# Fitting a minibinder to a bacterial single-stranded DNA-binding protein

A surface that mixes exposed hydrocarbon with polar groups poses a chemical problem: a binder must cover the oily side chains without leaving buried charges or hydrogen-bonding groups unpaired. The target here, a bacterial single-stranded DNA-binding protein, presents such a surface across its strands and a neighbouring helix. All structures and effects described come from computational prediction, with no measurement of binding.

Target sequence: MLGSVNKVILVGNLTADPEIRRLNSGEPVANLRVATNESWRDRQTGERKDKAEYHSVVIFNENLAKLAEQYLKKGAKVYL

Starting binder, 93 residues: SNYESFVEEKMGELGEVIFAVGIIINAVKPKLTDKEFDELFEELKEKADKAFDKLEELKKKGASEEEIEKVAEELEKEIFYEIMREILKRLFR

Predicted complex (target, then binder):
């Protein structure tokens, strides 16, 4: 129990443009939708296999939220 | 604990720098070939993964907060400068 790590790292592409929302305090945050994909070849059939997963990510840092809104769009690649 | 919270804060700050560099790579993408973009992003990913591994190693060894802060700052600067240099090489040949 002690010493556990609760950290997630995502590398993927945005499935939509970043969405800016305001907290009750008035601070902006950016909502991102990120697709991650794994691809491999099935050893038994030789077929290419794909698996996509979708993630919702919130950027709370105001400066980064503004930069994401300004420079990222659907299809952008991100390391989170 | 104060120590674990401190380490999480430094990992978060490192992650923010990496995200910002990723934004820069996307911003200059129209001036890059697909191969150049892929190369830059793969380099960012490789350096980022190694940087987080380094901080996790220090945490497991019980490194002081001062050492973790210093190393995190060095990793942030290293990633920013090295990736920026690679970007500029491709923009200005």

The binder's first helix lies against a patch that includes target L64, A68 and L72. Its second helix runs along target K77, V78 and Y79. Each variant carries substitutions in the parent sequence, meaning the best binder so far, and replaces that parent only by scoring above it.

## The second helix and the periphery

Binder F52 rests against target I9 and Y79. The substitution F52H is predicted to boost binding and enters the parent sequence. Histidine keeps both contacts, and a salt bridge appears between binder E56 and target K7. A smaller, more polar ring may suit this edge of the site.

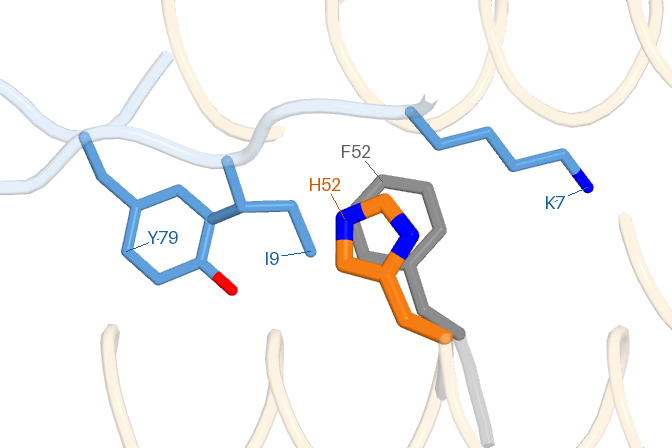
F52H beside target K7, I9 and Y79, with the old side chain in gray, the new one in orange and target residues in blue. Throughout, dashed lines are the polar contacts of just the one model drawn; the text goes by what most predictions agree on, which may be fewer bonds.

The next variant combines K45Y and K59R. Binder K45 touches target V11 and Y79, while binder K59 sits near the like charge of target K7. The pair scores below the parent. Tyrosine keeps the old neighbours and arginine finds no lasting partner, but binder F41 loses contact with target Y79. The bulky new ring may disturb local packing, although either substitution could be responsible.

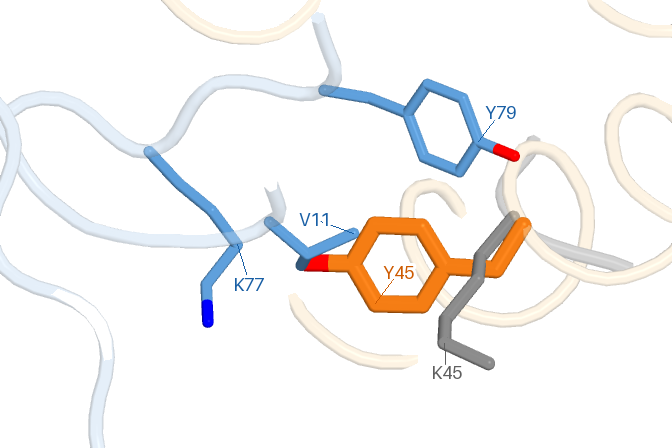
K45Y with target V11, K77 and Y79.

E9Q and E82D alter a loop residue and a third-helix residue, neither in regular contact with the target. Predicted binding is essentially unchanged. The replacements also stay clear of the target, which probably explains their tolerance.

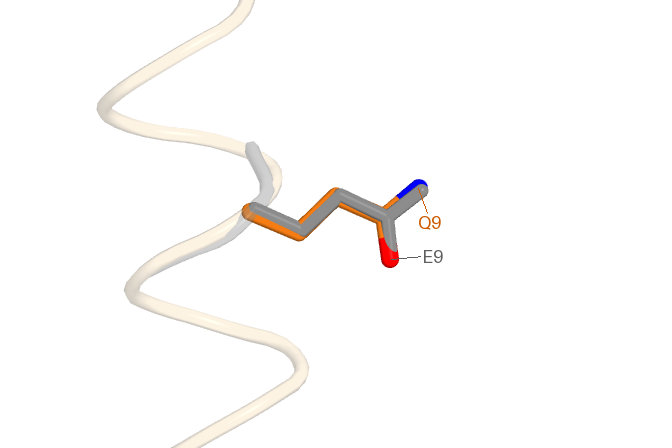
E9Q, with no target residue near enough to draw.

S5A changes a binder strand residue without a steady partner, while K45E reverses the charge beside target V11 and Y79. This variant scores level with the parent. Glutamate retains the Y79 contact and forms a salt bridge with target K77, perhaps only repaying the lost V11 contact or the cost of shedding water.

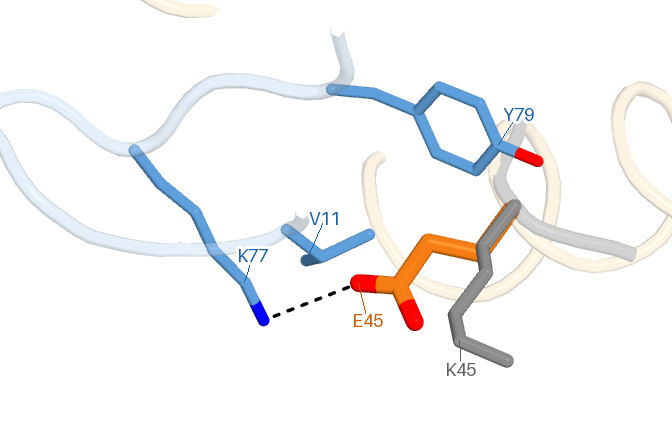
K45E with target V11, K77 and Y79.

## The first helix and the adjoining strand

Binder E16 hydrogen-bonds to target N61 and lies against N61 and L64, while binder E56 pairs with target K7. Making E16I and E56S together is predicted to diminish binding. Isoleucine keeps only the L64 contact, and serine makes none. Losing these polar interactions is a plausible cause, though their separate costs are unknown.

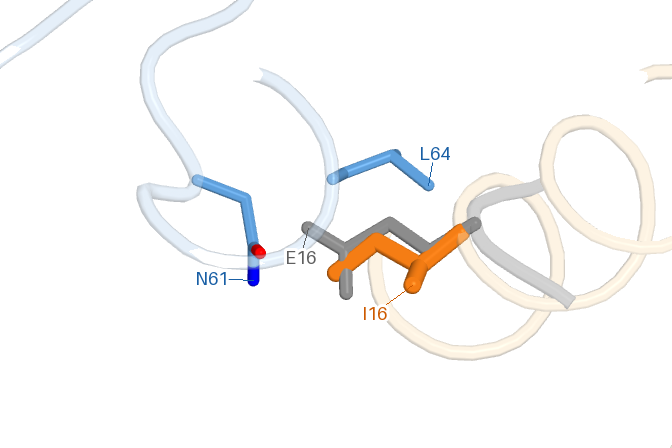
E16I with target N61 and L64.

I23W and F41D alter both contacting helices. Binder I23 nestles among target L67, A68, Y71 and L72, and binder F41 covers target K77, V78 and Y79. The variant is predicted to bind worse. It docks differently, with tryptophan against target L64 and L80 and aspartate just grazing target N63. Enlarging one hydrophobic side chain while making another charged probably spoils the original fit.

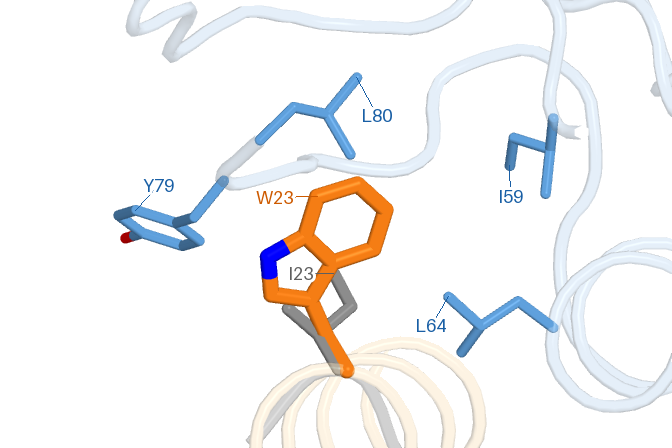
I23W with target I59, L64, Y79 and L80, the old binder superimposed on the new pose.

K10Q changes a loop residue that has no regular target contact, and A20L enlarges a first-helix residue that only brushes target L64. This variant scores above the parent, so both substitutions are carried forward with F52H. Leucine now packs against L64, and the binder shifts. Binder Y3 and S5 form backbone hydrogen bonds with target Y54, and S5 also bonds to target H55, while the salt bridge from binder E56 to target K7 disappears. Fuller hydrophobic packing is a reasonable explanation, but A20L is not tested alone.

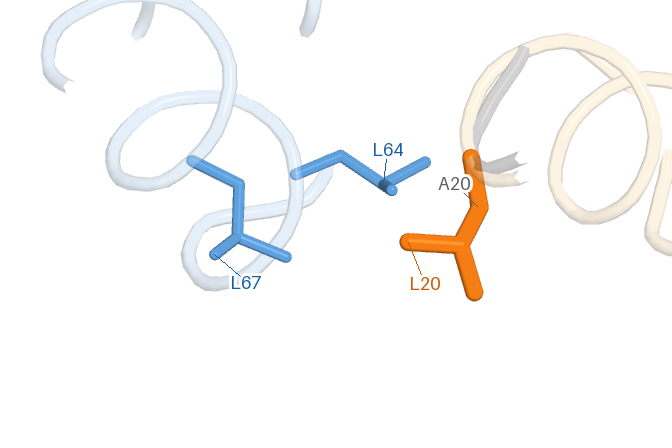
A20L with target L64 and L67.

## Along the face opposite target Y79

In the second helix, binder K35 has no steady partner and binder A48 touches target Y79. Substituting K35E and A48G makes little difference to predicted binding. Glutamate remains unengaged, glycine scarcely reaches Y79, and binder D49 gains a backbone hydrogen bond with that tyrosine. The binder also shifts and loses its bonds to target Y54 and H55, suggesting that these are dispensable or that the new bond compensates.

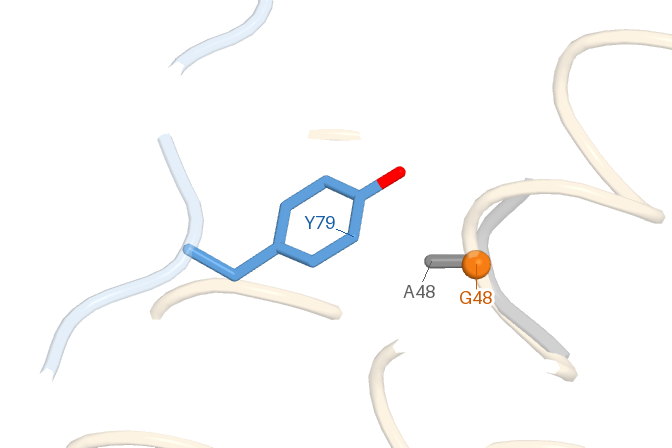
A48G with target Y79.

A48V enlarges the same alanine beside target Y79, while H52F restores the original ring where histidine touches target I9 and Y79. The result scores far below the parent. Valine still meets Y79, as binder L44 now does, but phenylalanine loses steady contact and the shifted binder gives up its bonds to target Y54 and H55. Because phenylalanine fits in the starting design, crowding by the branched valine is a possible cause, though it is not isolated.

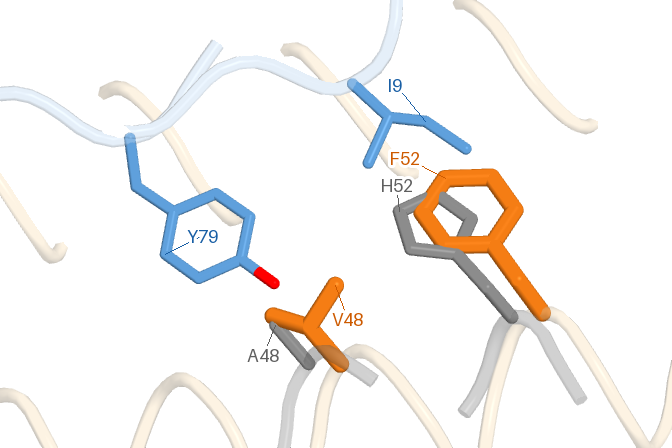
H52F and A48V with target I9 and Y79.

E42D shortens a second-helix side chain that does not engage the target. The variant is predicted to bind about as well as the parent. Aspartate keeps the charge and likewise has no partner. An added backbone hydrogen bond between binder Y3 and target A52 brings no evident benefit.

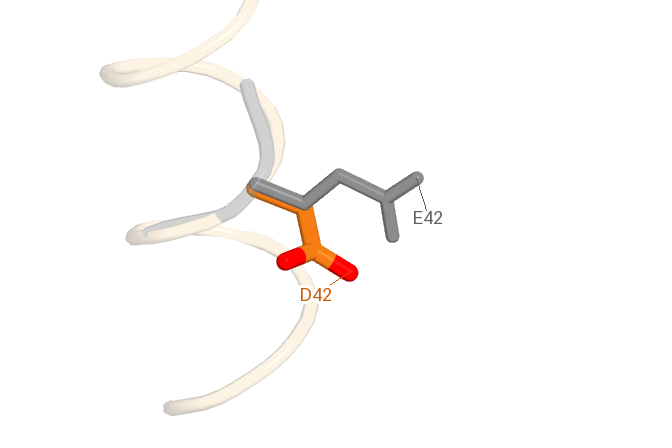
E42D, with no target residue close enough to show.

Binder D49 hydrogen-bonds to target Y79. On its own, D49V is predicted to diminish binding. Valine only skims target I9 and Y79, and binder H52 loses its Y79 contact. Binder Y3 gains a backbone bond to target A52 and binder K59 no longer lies near target K7, yet these changes do not offset the loss. The aspartate probably helps position the tyrosine through a bond that a valine side chain cannot make.

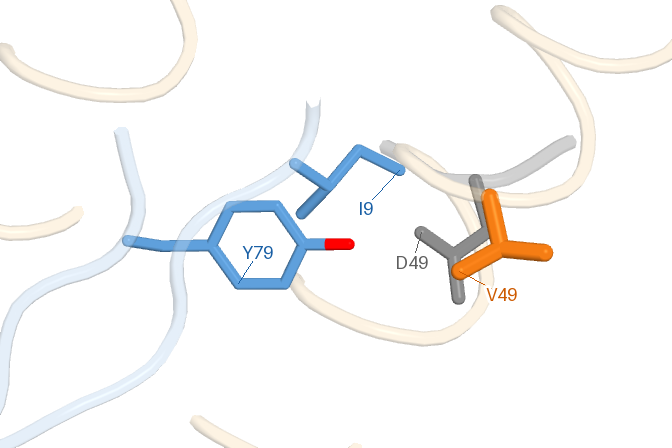
D49V with target I9 and Y79.

## The hydrophobic pocket and its flank

Binder F19 sits among target L32, I59, L64, A68, L72, V78 and L80. F19L is paired with A48K, which replaces the alanine against target Y79. This variant is predicted to bind much worse. Leucine reaches only I59, lysine stays against Y79, and the binder moves, losing its bonds to target Y54 and H55. An underfilled pocket, crowding at binder position 48, or both could account for the drop.

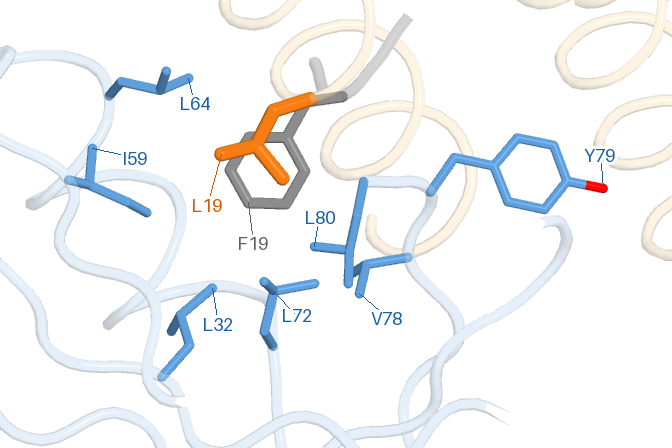
F19L with target L32, I59, L64, L72, V78, Y79 and L80.

G22A adds a methyl group at a first-helix position with no steady contact, and K45R replaces a lysine that now touches only target Y79. The pair scores about the same as the parent. Alanine grazes target K77 and Y79, and arginine reaches target V11 as well as Y79. Binder F41 loses its Y79 contact, so that loss alone is a weak explanation for the earlier result with K45Y and K59R.

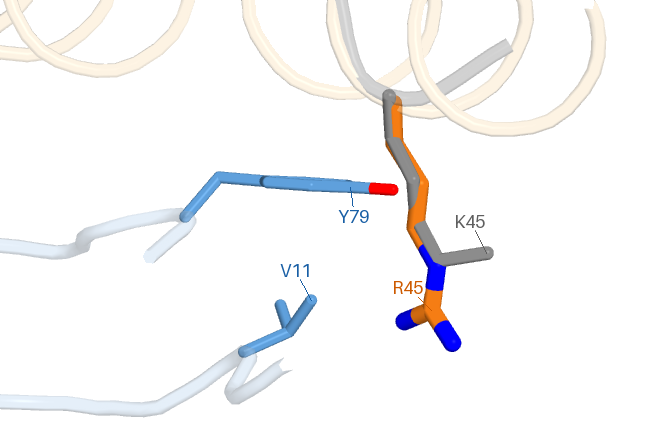
K45R in the variant with G22A, beside target V11 and Y79.

A48G, now alone, removes the methyl group facing target Y79. Predicted binding holds steady. As before, glycine barely reaches the tyrosine, binder D49 gains a backbone bond with it, and the shifted binder loses its bonds to target Y54 and H55. Removing bulk here appears to be tolerated.

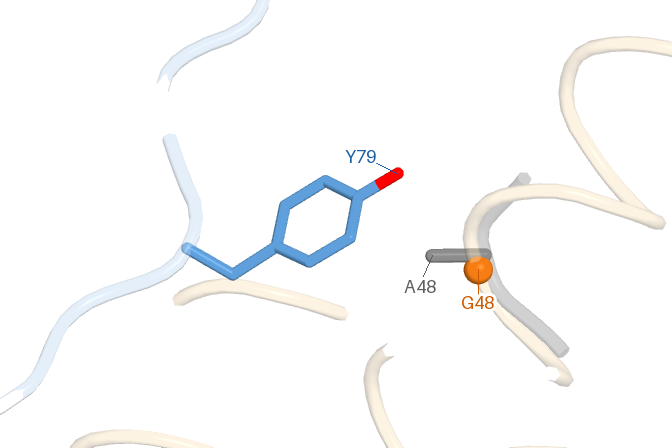
The single substitution A48G beside target Y79.

K45R by itself exchanges the lysine against target Y79 for another positive residue. It scores on a par with the parent. Arginine again adds contact with target V11, which apparently contributes little.

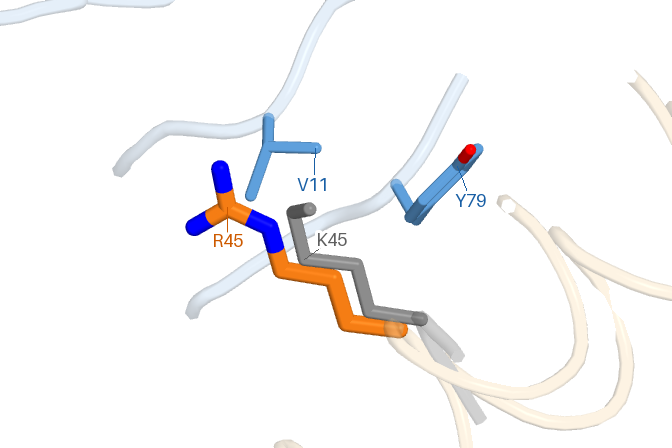
The single substitution K45R beside target V11 and Y79.

F19E replaces the ring surrounded by target L32, I59, L64 and their hydrophobic neighbours. It is predicted to diminish binding sharply. Glutamate touches only target L80, and the binder shifts and loses its bonds to target Y54 and H55. This variant isolates binder position 19, where a carboxylate probably neither fills the pocket nor finds a partner for its charge.

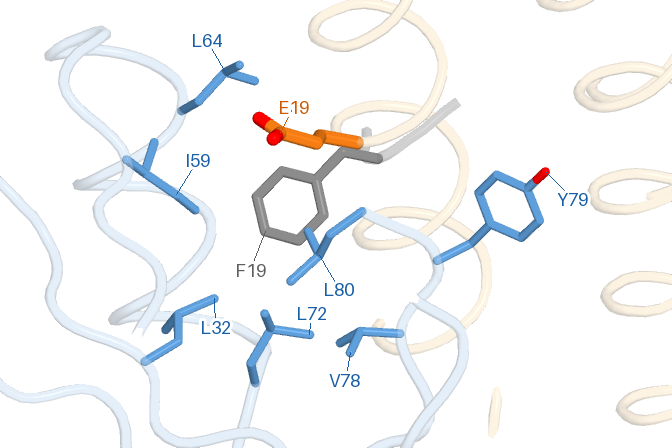
F19E with target L32, I59, L64, L72, V78, Y79 and L80.

## The whole interface

The best design carries K10Q, A20L and F52H. It is predicted to bind better than the starting binder, and its interface is modelled with confidence.

Final sequence: SNYESFVEEQMGELGEVIFLVGIIINAVKPKLTDKEFDELFEELKEKADKAHDKLEELKKKGASEEEIEKVAEELEKEIFYEIMREILKRLFR

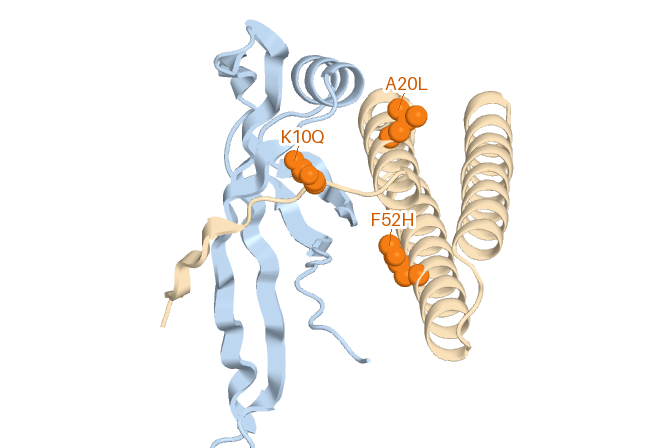
The final complex, with the target in pale blue, the binder in pale orange and side chains that differ from the start as orange spheres.

The predictions favor a hydrophobic first helix built around binder F19, whose large ring fills the target's pocket. Aliphatic L20 and I23 and the hydrogen-bonding E16 accompany it, although their support comes from paired substitutions. On the binder's second helix, the favored arrangement around target Y79 is a hydrogen-bonding aspartate at 49, histidine at 52 and, less certainly, a small residue at 48 and a hydrophobic ring at 41. Binder position 45 accepts long side chains of either charge, and the strand bonds to target Y54 and H55 can be lost without a net predicted cost.

The clearest things to avoid are a negative charge at binder position 19 and removal of the polar group at 49. Variants with leucine at 19, tryptophan at 23, tyrosine at 45 or added bulk at 48 also score below their parents, though each carries a second substitution that may share the responsibility.